A tyrosine on a beta strand marks this site on an adhesin from Enterobacterales, with loops and a stretch of helix supplying the rest of the surface. The binder was a 126-residue nanobody (VHH), numbered here sequentially along its chain. All structures were predicted, and all effects on binding were computed from those predictions rather than measured.

Target sequence, possibly a single domain of the adhesin: MLAGIILPGKKVPNVSTGIISESVAFSTKQLDKKFKHAADFDVTTTRKNGDTIAEYQTAIKSHLDNKTTYEHGTYLLVPESKVFFNPQTNNVVVVDKSGNFVSGWKLDPQTKQYENFINNGTLR

Starting nanobody: EVQLVESGGGLVQPGGSLRLSCAASGRTSDIGVMAWFRQAPGQEREFVAGILVKKDVTLYADSVRGRFTNSRDNSKNTLYLQMNSLRAEDTAVYYCAAAGGGAPGFRLRSKYYDYWGQGTLVTVSS

Co-folded model of the target and the binder:
Amino acid sequence: MLAGIILPGKKVPNVSTGIISESVAFSTKQLDKKFKHAADFDVTTTRKNGDTIAEYQTAIKSHLDNKTTYEHGTYLLVPESKVFFNPQTNNVVVVDKSGNFVSGWKLDPQTKQYENFINNGTLR
Amino acid sequence: EVQLVESGGGLVQPGGSLRLSCAASGRTSDIGVMAWFRQAPGQEREFVAGILVKKDVTLYADSVRGRFTNSRDNSKNTLYLQMNSLRAEDTAVYYCAAAGGGAPGFRLRSKYYDYWGQGTLVTVSS
């Protein structure tokens, strides 16, 4: 019989006082698939190889660990995903519920999709 | 109850600078987000810049990015807007706005803000 303490579906907040990117898993396959977005994160080469995939991963980690990046909203195509938004760059990085890197790109502030994301946390 | 008082508006030539202040008083511990809006004659209030109070993170409207800088003095509950490289289209009444802590996040529309200052006029004219 469990004594005394019941956690009724709410987790103790996962206080990450450190590096967000350390809780995110990256696969080479997914980085390769999403390399088309690398320029949004200042990875300017179009050459795709082991070194540039590693550079892209490093750029995504830098976004996640940037002090102005914060968790906001969910990407509708990936249920229960988390979105990490940087308001200085307008970049987002999407992480699935299991902690895997999904994608990232630069949002266009001139669109209704941007306004809906900012106001309501709904990323499409 | 929160009271917001803007200051620092005035007449300036194109290319010039002004610094706006918004002093917050009252139950300021309830504030989660503060923002600057502006309103030109015949127009609706337009978002200029917002700050998440707890995280100290700013979002800028695209039209002012790189020219305007938001900052806060936490000890005085004062929000500042440094406006550089001013243009004629920046002419407006500038308003400080705030929303309660139960809405953590930026909001781009005036309807989401509970508290408003009286406004301060900025005129950019040669």

In the starting model, the nanobody's Leu52 and Lys55 in CDR2 and Phe106 in CDR3 gathered around that tyrosine, the target's Tyr70. Val57 and Leu59 of CDR2 lay against the target loop carrying Pro87, while Leu108, Arg109 and Tyr112 of CDR3 met the target helix from Tyr114 to Asn119. From the framework, Asp62 and Arg65 hydrogen-bonded to the target's Gln110 and the backbone of its Gln88, respectively. Each candidate was made from, and compared with, the best design so far, called the baseline.

The first candidate, L108Y in CDR3, was far less likely to bind, by the model. Leu108 had rested against the target's Tyr114, Glu115 and Ile118, with its backbone hydrogen-bonded to Asn119. With tyrosine there, the nanobody could not be placed reliably. A rigid ring ending in a hydroxyl may have fitted poorly where a smaller aliphatic side chain had met the helix.

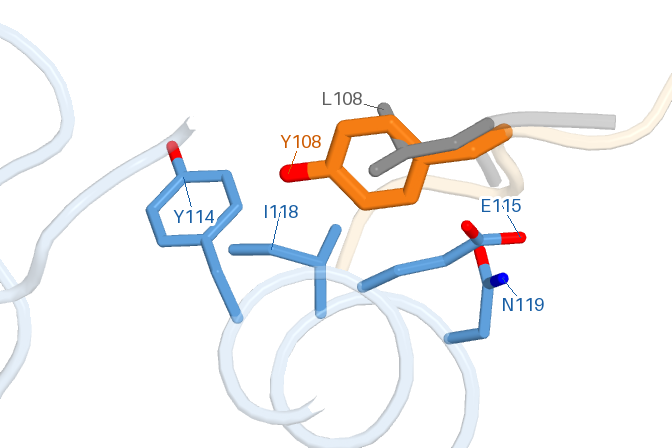
L108Y laid onto the earlier pose beside target Tyr114, Glu115, Ile118 and Asn119, with the old side chain in gray, the new one in orange and target residues in blue. Only one of the repeated predictions is pictured each time, with dashes for its possible hydrogen bonds; the description keeps to bonds found in a majority of the models.

L59F in CDR2 was combined with L108V, R109Y and Y112H in CDR3, and predicted affinity fell sharply. Leu59 had touched the target's Phe85, Pro87 and Ile118, Leu108 had sat on the helix, Arg109 had formed a salt bridge with Glu115, and Tyr112 had leaned on Asn119. No dependable complex emerged. The set removed a positive charge and reshaped much of the helix-facing surface, so no single mutation could be blamed.

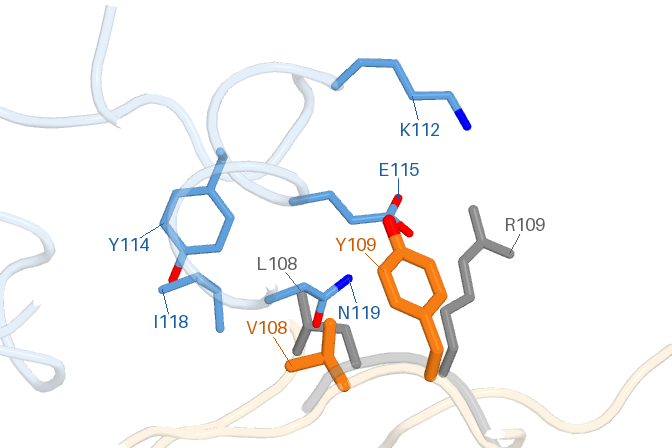
R109Y and L108V laid onto the earlier pose, near target Tyr114, Glu115, Ile118 and Asn119.

F106E in CDR3 was computed to be highly unfavorable. The phenylalanine had lain against the target's Tyr70 and Pro87, and the glutamate version had no trustworthy binding position. Tyrosine and proline rings offer broad nonpolar faces to an aromatic partner, whereas a carboxylate would probably give up water there and get little in return.

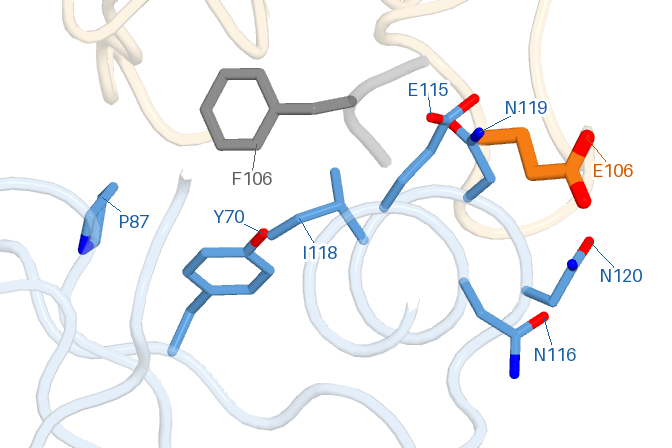
F106E laid onto the earlier pose, with target Tyr70, Pro87 and helix residues including Ile118 and Asn119.

With R107K, also in CDR3, the modelled interaction got stronger. Arg107 had only grazed the target's Asn119, whereas Lys107 hydrogen-bonded to that residue's backbone. The mutation kept the positive charge, and the compact amino group may have settled more easily against the helix than the broad guanidinium did. This candidate became the baseline.

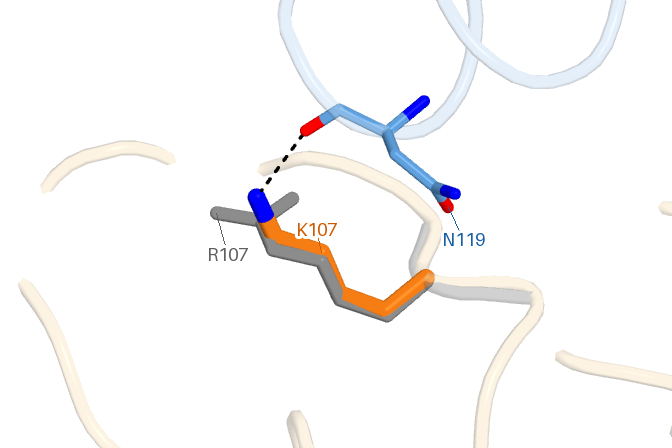
R107K next to target Asn119.

V57I in CDR2 was predicted to improve binding and was carried forward too. Valine had contacted the target's Thr68 and Pro87, and isoleucine kept both while also reaching Tyr70. The extra carbon plausibly filled space between the loops and the strand without giving up the beta-branched shape. Elsewhere, the nanobody's Asp62 recovered the hydrogen bond to Gln110 seen in the starting model, and its Arg109 lost close packing with Glu115 but kept the salt bridge.

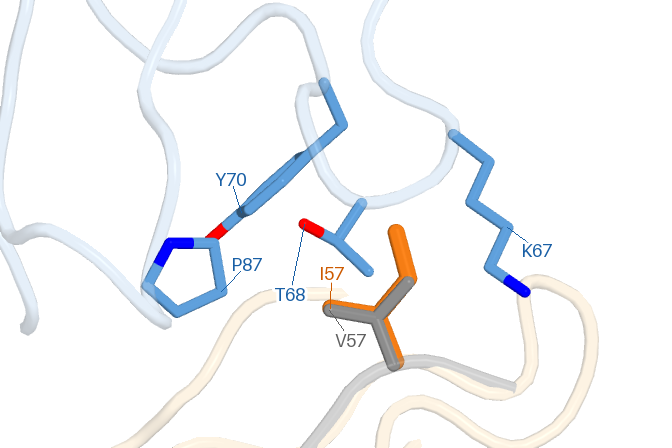
V57I among target Thr68, Tyr70 and Pro87.

The next candidate joined K55R in CDR2 to F106I, R109G and Y112R in CDR3, and predicted affinity dropped steeply. Arg55 only brushed the target's Tyr70 and its neighbors, Ile106 traded Tyr70 and Pro87 for a faint contact with Ile118, and Gly109 could not form the salt bridge to Glu115. Arg112 did add hydrogen bonds to Asn120 and the Asn119 backbone, and the nanobody's Leu59 and Lys107 gained packing against Phe85 and Asn119, respectively. These gains apparently could not offset the combined losses.

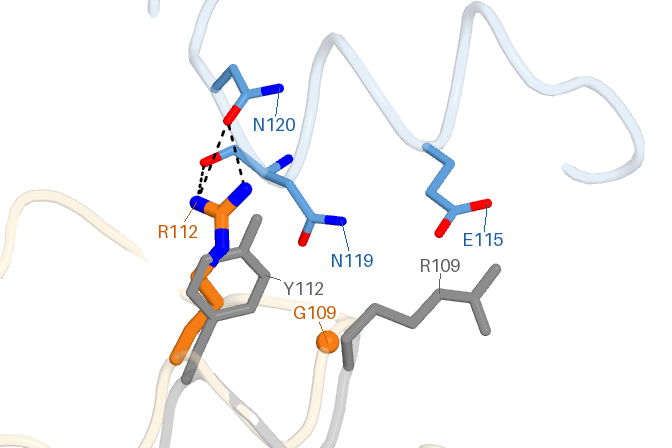
Y112R and R109G near target Glu115, Asn119 and Asn120.

L108F made the nanobody much less likely to bind, by the model. In place of leucine's fit against the target's Tyr114, Glu115 and Ile118, there was again no arrangement that could be trusted. Phenylalanine lacks tyrosine's hydroxyl, so the two results together suggested that the bulk or stiffness of the ring was the trouble.

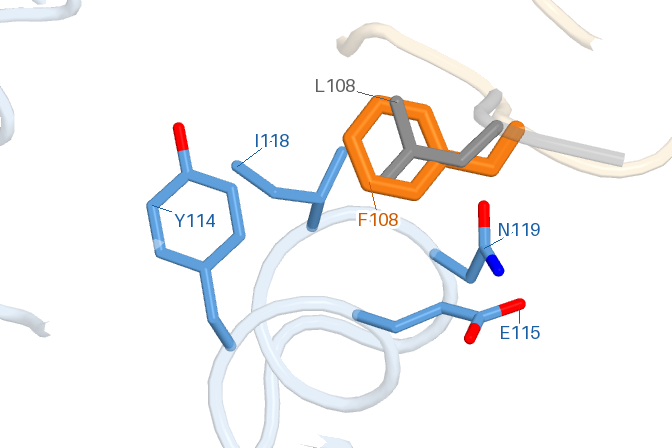
L108F with target Tyr114, Glu115, Ile118 and Asn119.

T58N in CDR2 left predicted affinity about the same. Threonine and asparagine, both small and polar, each just skimmed the target's Pro87. The nanobody's Arg109 regained its packing against Glu115, while its Asp62 lost the bond to Gln110 and its Phe106 drew away from Pro87. The baseline was kept.

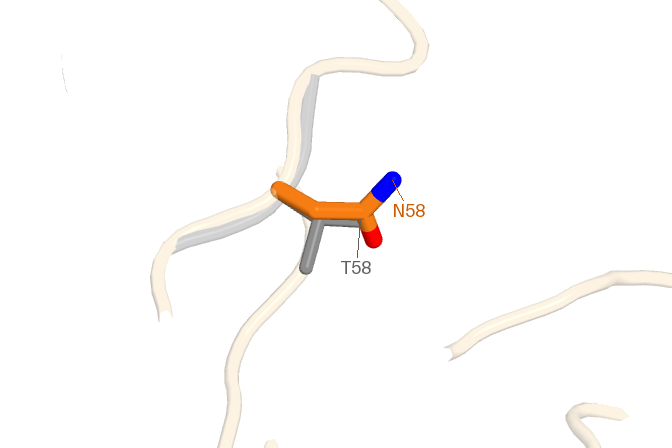
T58N, with no target residue close enough to be drawn.

K55M in CDR2 was predicted to impair binding. Lysine had lain against the target's Tyr70, but methionine met Pro87 instead, and the nanobody adopted a different pose. A lysine can lay its carbon chain along an aromatic ring while its charged tip stays in water or engages the ring face. Losing that combination may have loosened the original orientation.

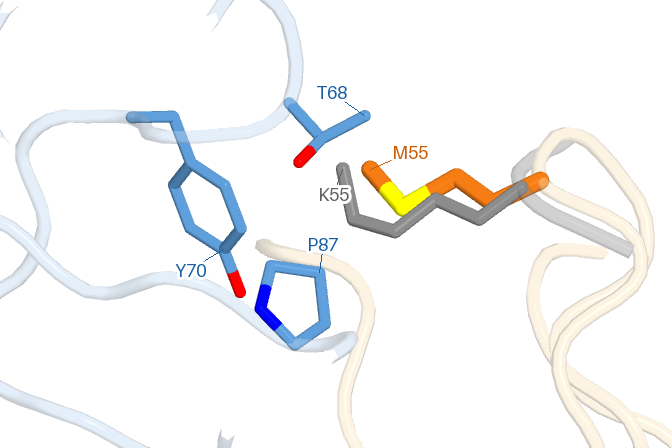
K55M near target Thr68, Tyr70 and Pro87, with the old binder laid onto the new pose.

D30S in CDR1, T58N in CDR2, and A99L and L108M in CDR3 were together computed to be favorable. Met108 kept leucine's contacts with the target's Tyr114, Glu115 and Ile118 and the backbone bond to Asn119, consistent with a flexible chain fitting where rings had not. Asn58 now hydrogen-bonded through its backbone to Gln88, which it had not done when tried alone. Neither position 30 nor 99 had a lasting contact with the target, before or after. The nanobody's Arg109 closed up against Glu115, and its Phe106 let go of Pro87. The gain could not be assigned to any one mutation, and all four entered the baseline.

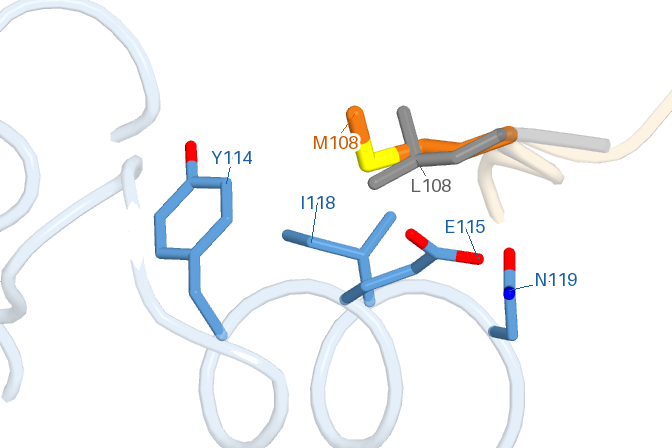
L108M against target Tyr114, Glu115, Ile118 and Asn119.

After L52F in CDR2, the modelled interaction was essentially unchanged. Phenylalanine touched the target's Tyr70 as leucine had, but the nanobody's Lys55 lost its own contact with that ring. The larger side chain may simply have displaced its neighbor for no net gain. Leu52 stayed.

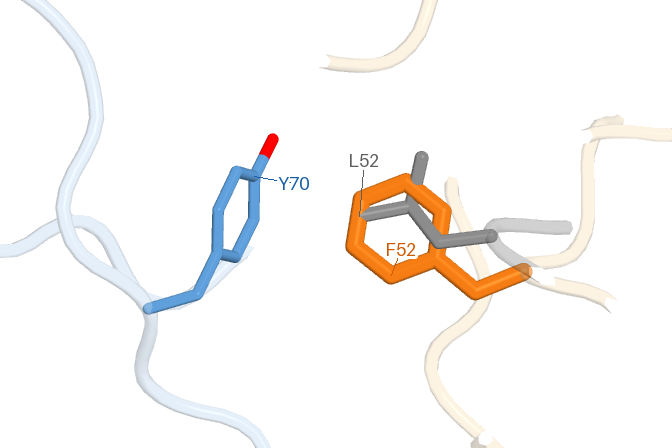
L52F beside target Tyr70.

Y112F in CDR3 was computed to be roughly neutral. Either ring leaned on the target's Asn119, suggesting that the hydroxyl contributed little. The baseline retained Tyr112.

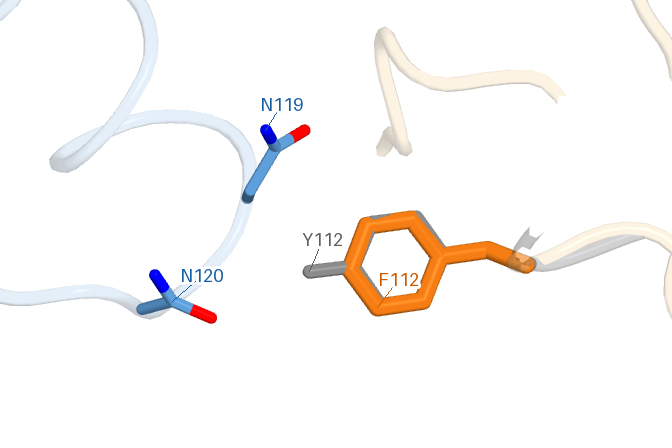
Y112F near target Asn119 and Asn120.

I57D was predicted to impair binding severely. Isoleucine had nestled among the target's Thr68, Tyr70 and Pro87, and with aspartate the model could not settle on a complex. A short, charged side chain probably both left that space unfilled and put a carboxylate against largely nonpolar surface.

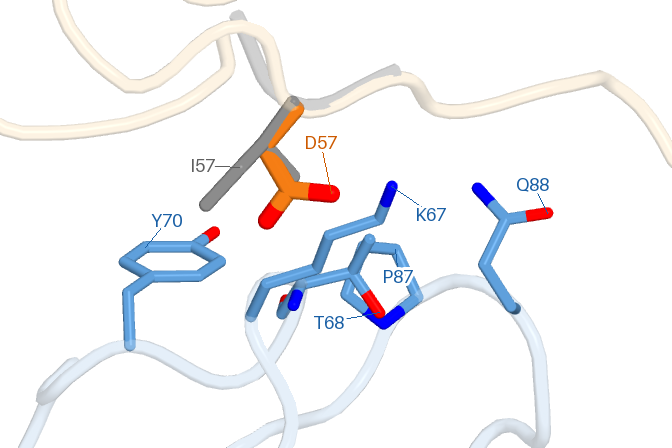
I57D laid onto the earlier pose, among target Thr68, Tyr70, Pro87 and Gln88.

Another candidate carried L52I and R109D along with the reversions N58T and K107R, and the modelled interaction got much weaker. Ile52 still touched the target's Tyr70, though the nanobody's Lys55 no longer did, and Thr58 lacked the backbone bond to Gln88. Arg107 made the same contacts with Asn119 as lysine had, so that hydrogen bond was not unique to lysine. Asp109 gave up the salt bridge to Glu115 and bonded through its backbone to Asn119, while the nanobody's Tyr112 gained a hydrogen bond to Asn120. Putting a negative charge near a glutamate was a plausible cause of the decline, but it was not tested alone.

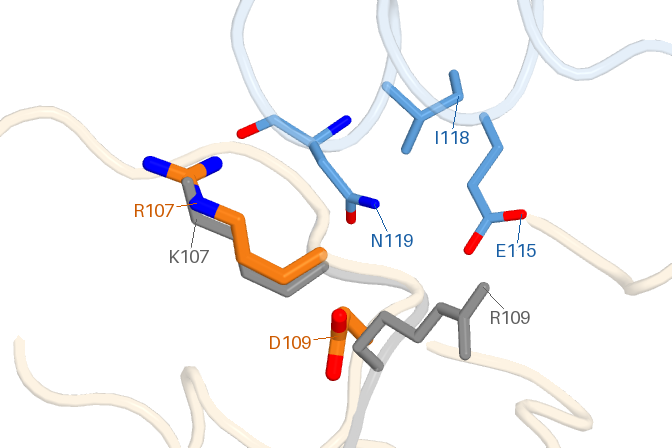
K107R and R109D near target Glu115, Ile118 and Asn119.

F106L was computed to be strongly unfavorable. Phenylalanine had sat firmly against the target's Tyr70, whereas leucine made only glancing contact with Tyr70, Ile118 and Asn119. The nanobody's Lys55 also came off Tyr70, and its Asp62 lost contact with the target's Pro109. Taken with F106E, this suggested that the position needed a broad aromatic face and that hydrophobicity alone was not enough.

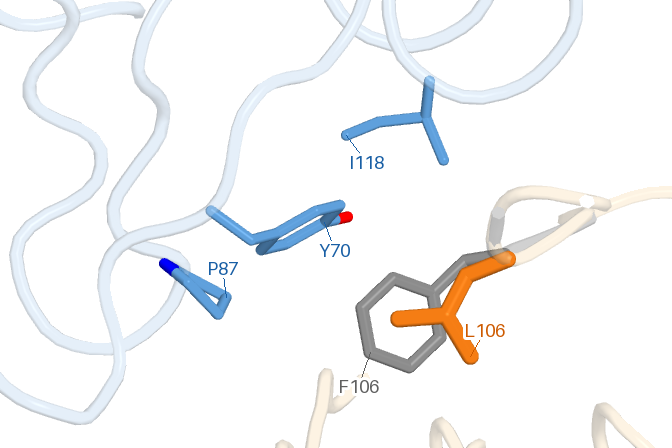
F106L with target Tyr70, Pro87 and Ile118.

The best design overall carried D30S, V57I, T58N, A99L, R107K and L108M. By the model, it was far more likely to bind than the starting nanobody, and its interface was predicted with confidence.

Final nanobody: EVQLVESGGGLVQPGGSLRLSCAASGRTSSIGVMAWFRQAPGQEREFVAGILVKKDINLYADSVRGRFTNSRDNSKNTLYLQMNSLRAEDTAVYYCAALGGGAPGFKMRSKYYDYWGQGTLVTVSS

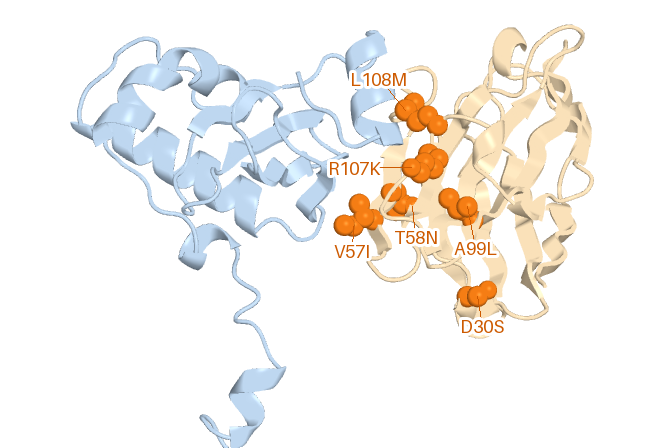
The whole final complex, with the target in pale blue, the nanobody in pale orange and the side chains that differ from the start as orange spheres.

Around the target's Tyr70 and Pro87, the predictions favored a close, mostly nonpolar cover from the nanobody: phenylalanine at 106, isoleucine at 57, lysine over methionine at 55, and leucine or phenylalanine at 52. Along the target helix, they favored a non-aromatic hydrophobic side chain at 108, leucine or methionine, against Tyr114, Glu115 and Ile118. They also favored lysine at 107 beside Asn119, where either tyrosine or phenylalanine served at 112. Arginine at 109, paired with the target's Glu115, looked worth keeping, though it was only replaced alongside other mutations. The nanobody's Asn58, Leu59, Asp62 and Arg65 completed the interface, mainly along the target's loops, but their individual importance was not established.

The predictions argued against acidic side chains at nanobody positions 57 and 106, an aliphatic substitute for the ring at 106, and aromatic bulk at 108. Extra hydrogen bonds at the helix did not rescue candidates that had lost both Tyr70 contacts and the Glu115 salt bridge.